# Reading a mixed polar and greasy site on a GIY-YIG nuclease family protein, one substitution at a time

The target is a GIY-YIG nuclease family protein from an unclassified Bradyrhizobium, and the binder is an antibody Fv. The chemical problem is a patchwork surface: a tryptophan and some aliphatic side chains sit among arginines, a lysine, a glutamate and small hydroxyl residues. A binder has to bury the greasy parts while still answering the charges and hydrogen-bonding groups. Structures and effects alike are computed, not measured: each reported effect rests on how a structure prediction model scores the interface.

Target sequence: MTEPNTASARQAVEAYCRRYAIDPPFEFSALYPLTSENWVNTIPFHLDPGCYFFYAEDGSLLYVGKASSGLAGRIIKYFQTRPSFAIRHTDWIKPPTFLQTLKVHFAYEASSLEEYLIQELSPLQNRLGARPAVTDT

Starting binder, heavy chain then light chain: VH: EVQLVQSGAEVKKPGASVKVSCKASGYPFTLDKYYWVRQAPGQGLEWIGEIIPHLEEINFNEKFKSRATLTVDTSTSTAYLELSSLRSEDTAVYYCARGYGMAYWGQGTLVTVSS VL: DIQMTQSPSSLSASVGDRVTITCKASQNVKKYVAWFQQKPGKAPKGLIYSASKLRSGVPSRFSGSGSGTDFTLTISSLQPEDFATYYCQQYDELPDTFGQGTKVEIK

Co-folded model of the target and the binder:
Amino acid sequence: MTEPNTASARQAVEAYCRRYAIDPPFEFSALYPLTSENWVNTIPFHLDPGCYFFYAEDGSLLYVGKASSGLAGRIIKYFQTRPSFAIRHTDWIKPPTFLQTLKVHFAYEASSLEEYLIQELSPLQNRLGARPAVTDT
Amino acid sequence: EVQLVQSGAEVKKPGASVKVSCKASGYPFTLDKYYWVRQAPGQGLEWIGEIIPHLEEINFNEKFKSRATLTVDTSTSTAYLELSSLRSEDTAVYYCARGYGMAYWGQGTLVTVSS
Amino acid sequence: DIQMTQSPSSLSASVGDRVTITCKASQNVKKYVAWFQQKPGKAPKGLIYSASKLRSGVPSRFSGSGSGTDFTLTISSLQPEDFATYYCQQYDELPDTFGQGTKVEIK
Repeated sequence: MTEPNTASARQAVEAYCRRYAIDPPFEFSALYPLTSENWVNTIPFHLDPGCYFFYAEDGSLLYVGKASSGLAGRIIKYFQTRPSFAIRHTDWIKPPTFLQTLKVHFAYEASSLEEYLIQELSPLQNRLGARPAVTDT
Repeated sequence: EVQLVQSGAEVKKPGASVKVSCKASGYPFTLDKYYWVRQAPGQGLEWIGEIIPHLEEINFNEKFKSRATLTVDTSTSTAYLELSSLRSEDTAVYYCARGYGMAYWGQGTLVTVSS
Repeated sequence: DIQMTQSPSSLSASVGDRVTITCKASQNVKKYVAWFQQKPGKAPKGLIYSASKLRSGVPSRFSGSGSGTDFTLTISSLQPEDFATYYCQQYDELPDTFGQGTKVEIK
């Protein structure tokens, strides 16, 4: 898998942190490859509140979302649990191949940051108004 | 370090119920899949069911569905199997397991059903 | 339910031997087969998942192959600690099912 270029997302977050005097700046994870053997407790910052980014194989940013109570708890809903624990491919306009997470300092920051990032980055699937399928409870 | 510690051996009469516990440690309890498997004396392995606490997702072997209950207690990081209407053929070692593809296993709990 | 049939049910071998155990599924299970090792009085231990992927910490003398209905576990050079019972398992469709086991004994 070819890793996506994350410079635009990083620059947007840096600008957000400067505008609102957030110090230290919010922390990005390493890129997390989406494979057929993923497991929820290997998701970076899995217990932290923050935002998450799904990237396609061609490097395009597909989707930005948020979690106020824990990133893995929200992200796991994009996964099938059988036969293996793997990202579900239905309802994506392109197959996602990488995930990146970003932790915030306080849970309430996640919603504001998500809205800002969607506006600044125009992720393909957020822009088209089609949300990826999730397991609803 | 990931560990699963099960409750001690049990002796039951036919028609009774048993509840086997499986206490997990090492990494977050709710963000994993837990399996239950049994092994009758001198026999092979039989899958009973699985639970993912965070998704409240439970799958059963249909053979056990009417008699088995899988639950969790997140405050104690403990998974439970309850099996009711016990028969002598339910005599087995009951194992819990966790992780992708049953990566980590508990030590087993012998349940003996005899009159 | 998908039946998993192991062959042989037991075998005798010497240290250093190449050991091959097969598992046949009653229908196509793609690559969703795992292999486990169990020693007397112990819980099973995972060796292989997705037919051929070696779990972390498992010696490289263990390998798995196959897809569809026919699967193989191979021990390239049997060691004293490898005398155990081996199980295959399919996890493609509910319920998960195991083979009947293959006991590997000292010759």

H: and L: mark the binder's heavy and light chains, numbered sequentially along each chain; residues without a prefix belong to the target. Each step is compared with the running best, which at first is the starting binder.

## 1. L:leucine 94 to glycine

L:Leu94 sits in CDR-L3 and packs against Arg82. The substitution removes its whole side chain.

Relative to the running best, L:leucine 94 to glycine is predicted to make the interaction with the target much weaker. The model places no confident contact for Gly94, and the running best stays. Probably the loss is one of apolar surface, since glycine has no side chain to lay against the arginine.

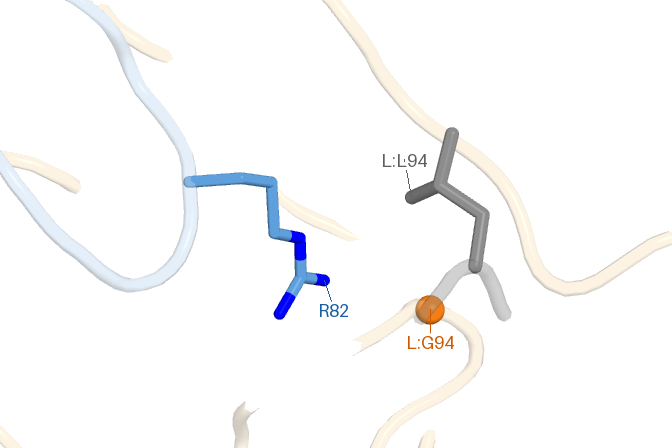
Close-up of L:leucine 94 to glycine near target Arg82, with the old side chain gray, the new one orange and the target blue. Each close-up shows one of several predicted models, with close polar atoms joined by dashes; the description keeps to bonds found in a majority of the models.

## 2. H:leucine 55 to methionine

H:Leu55, in CDR-H2, packs on Ile76. Methionine is also apolar, but longer and more flexible.

H:leucine 55 to methionine is likely, relative to the running best, neutral for binding the target. The running best is kept. Met55 holds Ile76 and adds Thr81, but in the same model H:Leu31 loses its packing on Val40 and H:Asp32 its hydrogen bond to Trp39. Those changes may offset one another.

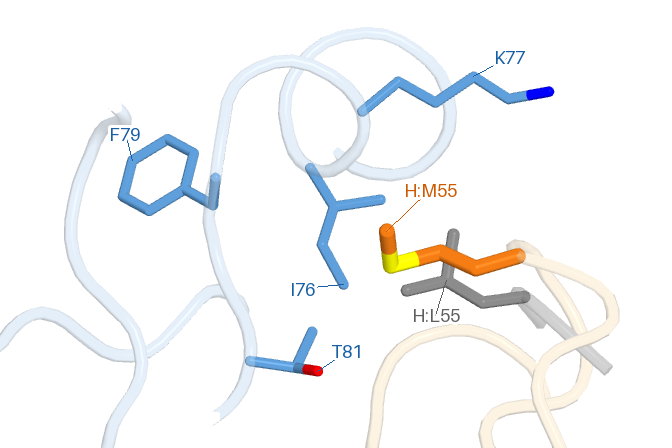
Close-up of H:leucine 55 to methionine, with target Ile76, Lys77, Phe79 and Thr81 drawn.

## 3. H:proline 28 to alanine with H:aspartate 32 to glutamate

Both residues are in CDR-H1. H:Pro28 packs on Leu47, and H:Asp32 hydrogen-bonds to Trp39. One substitution trims a side chain; the other keeps the acid but lengthens it.

The predicted binding call for the pair against the target is a loss, so neither is carried forward. Neither new residue has a confidently placed contact. The smaller alanine may cover Leu47 less well, and the longer glutamate may not fit where aspartate did, but the pair can't say which matters more.

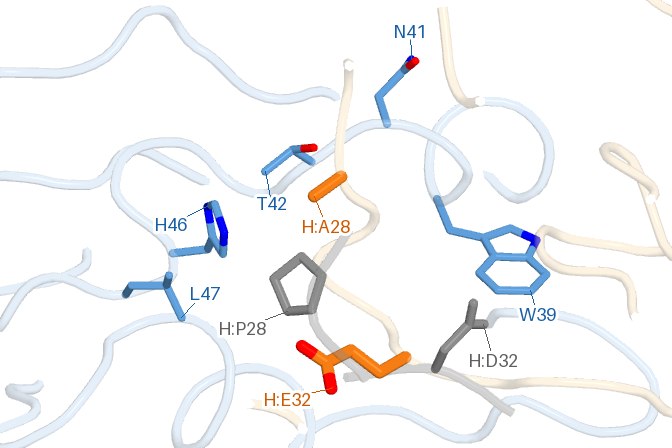
Close-up of H:proline 28 to alanine and H:aspartate 32 to glutamate, with target Trp39, Asn41, Thr42, His46 and Leu47 drawn.

## 4. L:glutamate 93 to tyrosine

L:Glu93, in CDR-L3, only grazes Arg82. The substitution trades a small acid for a large, neutral aromatic.

Carrying L:glutamate 93 to tyrosine, the binder is predicted to bind worse than the running best, which remains in place. Tyr93 gains no confident contact. A plausible reason is the loss of a negative charge near Arg82, though so light a contact explains the result only in part.

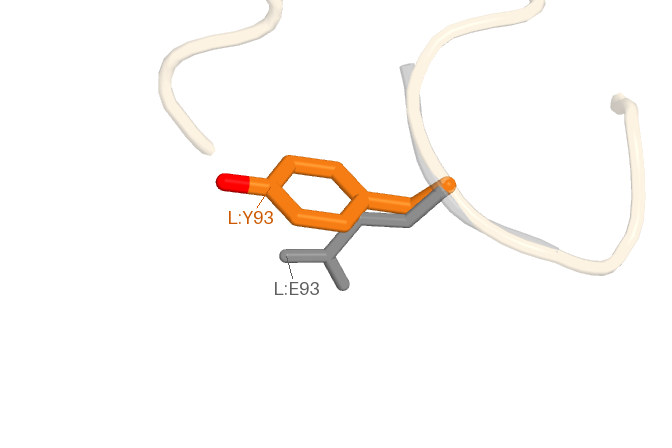
Close-up of L:glutamate 93 to tyrosine, the variant laid onto the earlier design's pose, with no target residue close enough to be drawn.

## 5. H:proline 28 to valine

Here position 28 changes alone. H:Pro28 still packs on Leu47, and valine is apolar too, so greasiness is largely kept.

Re: H:proline 28 to valine on this binder, the prediction is that it binds the target more loosely. The running best keeps its proline. Val28 has no confident contact with Leu47. Apolar character alone seems not to be enough here; proline's rigidity may matter.

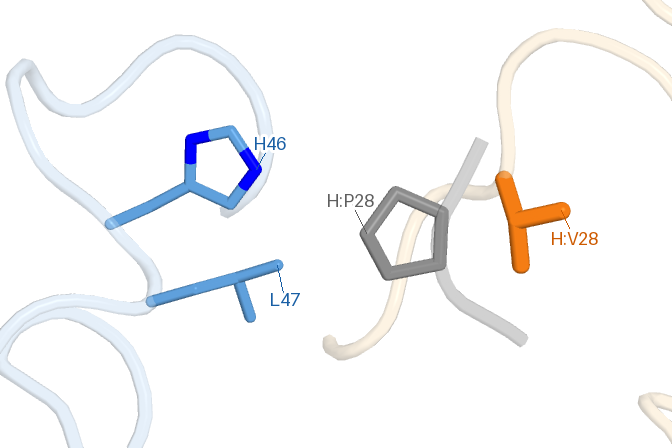
Close-up of H:proline 28 to valine, the variant laid onto the earlier design's pose, with target His46 and Leu47 drawn.

## 6. H:lysine 33 to phenylalanine with L:tyrosine 91 to aspartate

H:Lys33, in CDR-H1, packs on Trp39 and hydrogen-bonds to the backbone of Thr81, despite lying close to the like-charged Arg82. L:Tyr91, in CDR-L3, packs on Pro83 and uses its own backbone to hydrogen-bond to Arg82.

Relative to the running best, the two together are predicted to make the interaction with the target much weaker, and both are dropped. No confident contact remains at either position. Phenylalanine's side chain can't hydrogen-bond to Thr81 as lysine's does, which may be part of the cause, but the share owed to each substitution is unresolved.

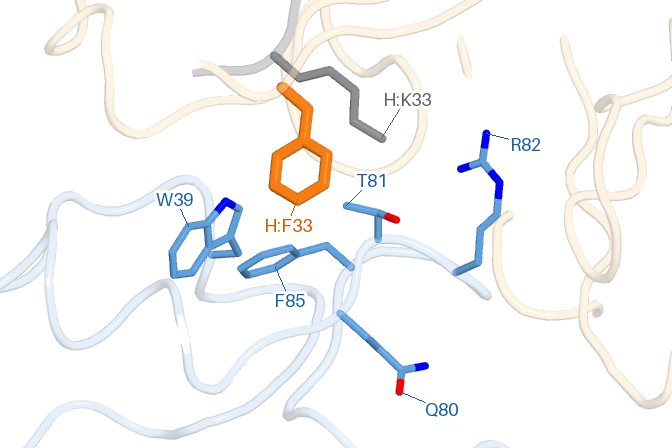
Close-up of H:lysine 33 to phenylalanine, with target Trp39, Gln80, Thr81, Arg82 and Phe85 drawn.

## 7. L:aspartate 96 to proline

L:Asp96, in CDR-L3, forms a salt bridge with Arg82. Proline is neutral.

L:aspartate 96 to proline is likely, relative to the running best, strongly detrimental to binding the target. The running best is unchanged. Pro96 makes no confident contact, and the simplest inference is that an uncharged residue can't replace the salt bridge.

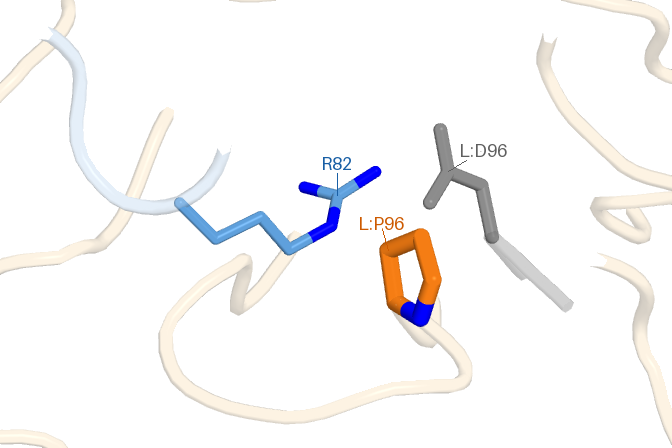
Close-up of L:aspartate 96 to proline, with target Arg82 drawn.

## 8. L:arginine 55 to glutamine

L:Arg55, in CDR-L2, has no steady contact with the target. Glutamine stays polar but gives up the positive charge.

The predicted binding call for L:arginine 55 to glutamine against the target is a gain, and Gln55 joins the running best. It has no steady target contact either, so the contacts don't explain the improvement.

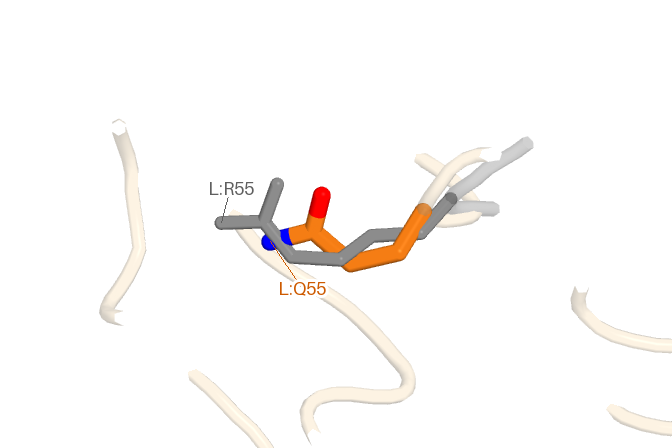
Close-up of L:arginine 55 to glutamine, the old binder laid onto the new pose, with no target residue close enough to be drawn.

## 9. H:isoleucine 52 to phenylalanine

H:Ile52, in CDR-H2, packs on Thr81. The substitution puts a larger, aromatic side chain there.

Carrying H:isoleucine 52 to phenylalanine, the binder is predicted to bind better than the running best, so Phe52 is carried forward. It keeps Thr81 and also packs on Ile76. The extra apolar surface is the likely reason.

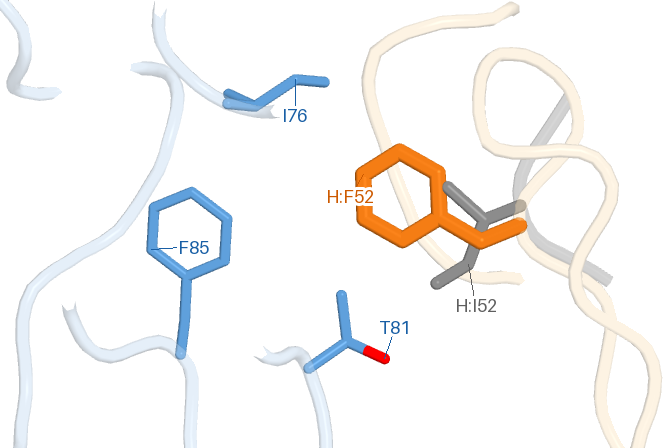
Close-up of H:isoleucine 52 to phenylalanine, with target Ile76, Thr81 and Phe85 drawn.

## 10. L:serine 50 to glutamate

In the running best, L:Ser50 of CDR-L2 makes only slight contact with Glu37. The substitution adds length and a negative charge.

Re: L:serine 50 to glutamate on this binder, it is predicted to bind the target just like the running best, which keeps its serine. Glu50 lightly meets Ser36 and Ser84 instead. One marginal set of contacts replaces another, which fits the flat result.

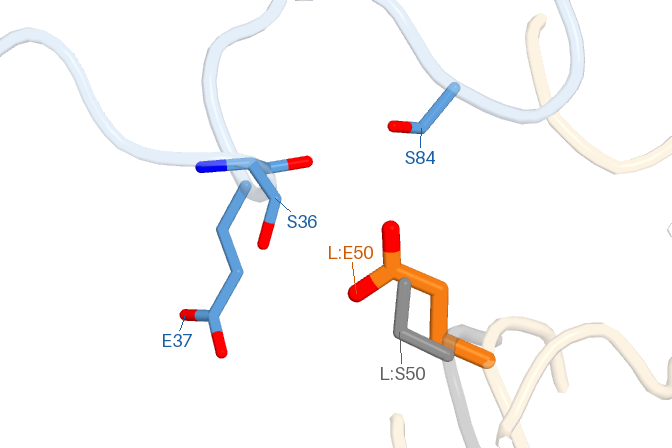
Close-up of L:serine 50 to glutamate, with target Ser36, Glu37 and Ser84 drawn.

## 11. H:leucine 55 to methionine with L:serine 50 to valine

H:Leu55 now packs on Ile76 and Lys77, while L:Ser50 still has only its slight contact with Glu37. Methionine returns at the first position, this time beside H:Phe52, and the second becomes apolar.

Relative to the running best, the pair is predicted to make the interaction with the target much stronger, and both substitutions are carried forward. Met55 keeps its two contacts and adds Thr81; Val50 packs on Ser36. Elsewhere, H:Asp32 gains a hydrogen bond to Trp39, and H:Lys33 and H:Phe52 gain packing on it. More apolar contact probably helps, but the credit can't be divided between the two.

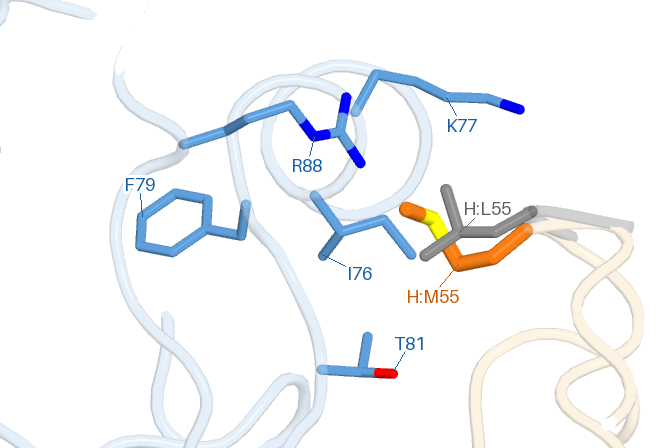
Close-up of H:leucine 55 to methionine, with target Ile76, Lys77, Phe79, Thr81 and Arg88 drawn.

## 12. H:lysine 33 to leucine

H:Lys33 now packs on Trp39 and hydrogen-bonds to Thr81, including its backbone, still close to Arg82. Leucine keeps the apolar bulk and removes the charge.

H:lysine 33 to leucine is likely, relative to the running best, strongly detrimental to binding the target. Lysine stays. Leu33 still packs on Trp39, but the hydrogen bonds to Thr81 are gone, and leucine's side chain can't form them. That loss appears to outweigh any relief from the nearby like charge.

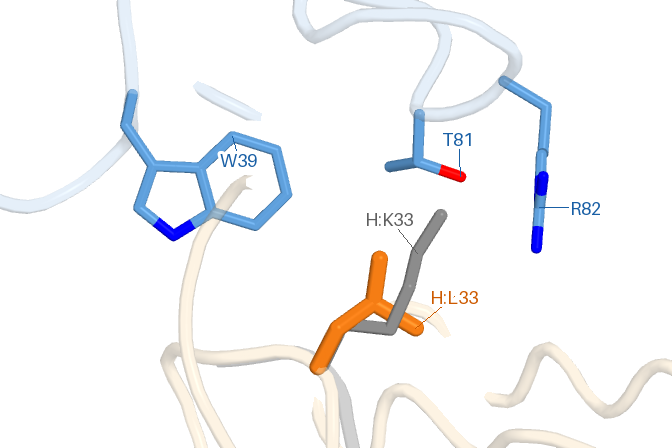
Close-up of H:lysine 33 to leucine, with target Trp39, Thr81 and Arg82 drawn.

## 13. H:aspartate 32 to tyrosine

H:Asp32 hydrogen-bonds to Trp39. Tyrosine is far larger and carries no acid.

The predicted binding call for H:aspartate 32 to tyrosine against the target is a large loss, and the running best keeps aspartate. Tyr32 merely brushes Asn41. H:Lys33 and H:Phe52 lose their packing on Trp39, and H:Tyr100 its hydrogen bond to the backbone of Ser36. The larger side chain may be hard to fit without disturbing its neighbors.

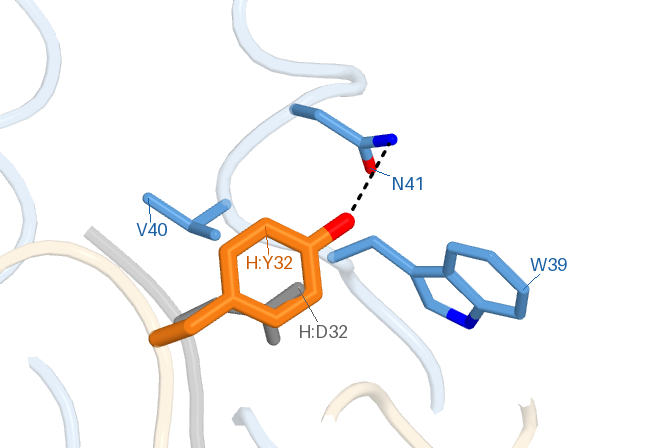
Close-up of H:aspartate 32 to tyrosine, with target Trp39, Val40 and Asn41 drawn.

## 14. L:tyrosine 91 to asparagine

L:Tyr91 packs on Pro83, and its backbone hydrogen-bonds to Arg82. Asparagine is smaller and polar.

Carrying L:tyrosine 91 to asparagine, the binder is predicted to bind like the running best, which keeps tyrosine. The old contacts go, along with L:Val50's packing on Ser36, but the Asn91 side chain hydrogen-bonds to the backbone of Pro83. That new bond may make up for the losses.

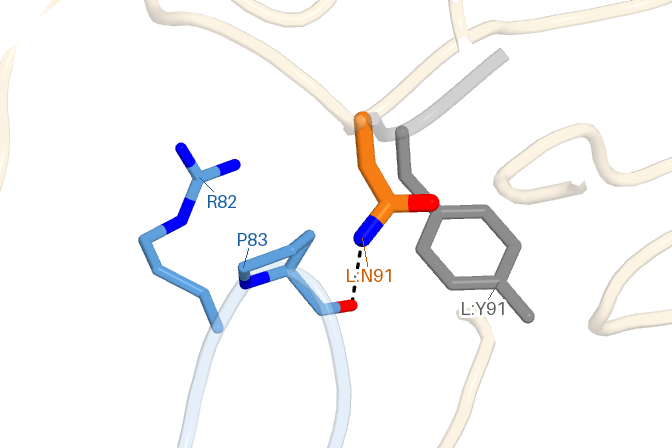
Close-up of L:tyrosine 91 to asparagine, with target Arg82 and Pro83 drawn.

## 15. H:phenylalanine 52 to isoleucine with H:tyrosine 100 to arginine

H:Phe52 packs on Trp39, Val40, Ile76 and Thr81. H:Tyr100, in CDR-H3, packs on Glu37, Trp39 and Ser84 and hydrogen-bonds to the backbone of Ser36. The first substitution restores the original isoleucine; the second swaps an aromatic for a positive charge.

Re: this pair on this binder, it is predicted to bind the target far more loosely, so both are left out. Ile52 keeps only Thr81. Arg100 still packs on Trp39 and hydrogen-bonds to the backbone of Glu37, but loses Ser84. Less aromatic surface is a likely contributor, though the two effects can't be separated.

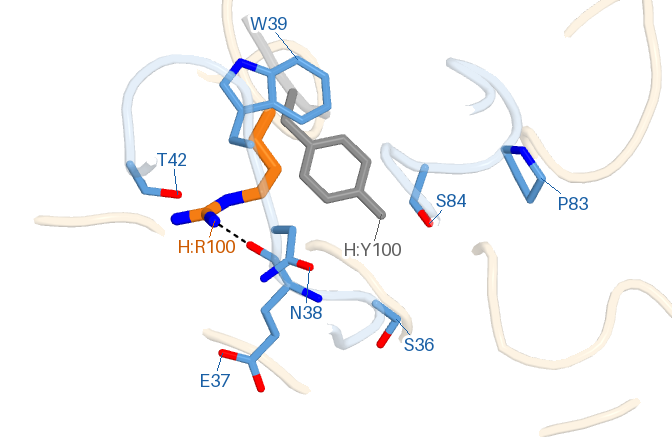
Close-up of H:tyrosine 100 to arginine, with target Ser36, Glu37, Asn38, Trp39, Thr42, Pro83 and Ser84 drawn.

## 16. H:tyrosine 27 to glutamine

H:Tyr27, in CDR-H1, packs on Val40, Asn41 and His46 and hydrogen-bonds to the backbone of Asn41. Glutamine is polar and lacks the ring.

Relative to the running best, H:tyrosine 27 to glutamine is predicted to make the interaction with the target neither stronger nor weaker. Tyrosine is retained. Gln27 has no steady contact, and L:Tyr91 loses its backbone hydrogen bond to Arg82, so the contacts alone don't explain why the prediction holds level.

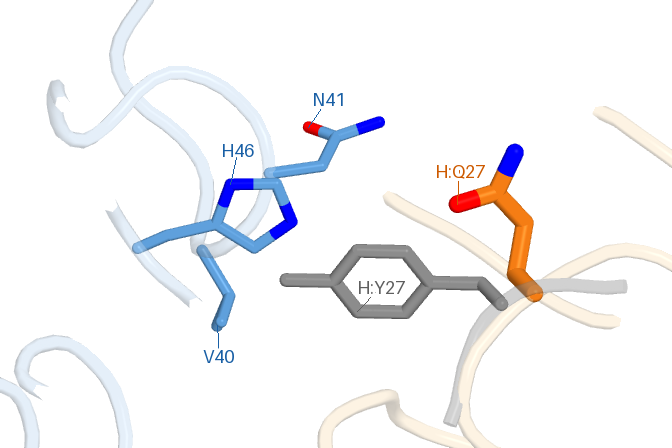
Close-up of H:tyrosine 27 to glutamine, with target Val40, Asn41 and His46 drawn.

## The overall best

The best design is the one reached at step 11, with H:Phe52, H:Met55, L:Val50 and L:Gln55. It is predicted to bind far better than the starting binder.

Final binder, heavy chain then light chain: VH: EVQLVQSGAEVKKPGASVKVSCKASGYPFTLDKYYWVRQAPGQGLEWIGEIFPHMEEINFNEKFKSRATLTVDTSTSTAYLELSSLRSEDTAVYYCARGYGMAYWGQGTLVTVSS VL: DIQMTQSPSSLSASVGDRVTITCKASQNVKKYVAWFQQKPGKAPKGLIYVASKLQSGVPSRFSGSGSGTDFTLTISSLQPEDFATYYCQQYDELPDTFGQGTKVEIK

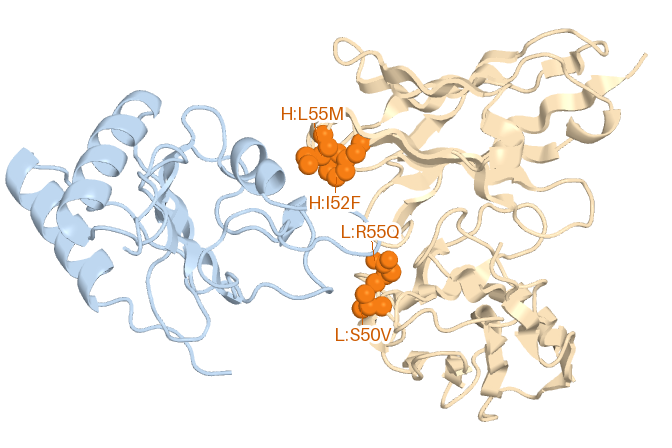
The whole final complex, with the target pale blue, the binder pale orange and the side chains that differ from the start shown as orange spheres.

## What this target wants from a binder

The predictions favor a binder that meets Arg82 with both charge and apolar cover. L:Asp96 supplies an acid and L:Leu94 a greasy side chain; losing either is predicted to cost a great deal. H:Glu50 also forms a salt bridge with Arg82, but it was never varied.

Around Trp39 and Thr81, position H:33 wants a side chain that can both pack and hydrogen-bond. Leucine fails there alone, and phenylalanine fails in a pair. H:Asp32 looks best left short and acidic: tyrosine is strongly disfavored, while glutamate was tried only alongside a change at H:28. Proline is favored at H:28, where valine loses alone and alanine loses in that same pair.

In CDR-H2, a large aromatic at H:52 is favored over isoleucine for covering Ile76 and Thr81. Methionine at H:55 is neutral by itself in the starting binder, but part of a large gain when paired with L:Val50 beside H:Phe52. H:Tyr100 makes broad contacts, yet its own importance remains untested in isolation.

Some positions look forgiving: H:27 accepts glutamine and L:91 accepts asparagine without a predicted penalty. Contact counts alone are therefore a poor guide, and L:Gln55 shows that a predicted gain can come without any visible contact. Above all, avoid giving up the acid at L:96, the apolar side chain at L:94 or the hydrogen-bonding lysine at H:33.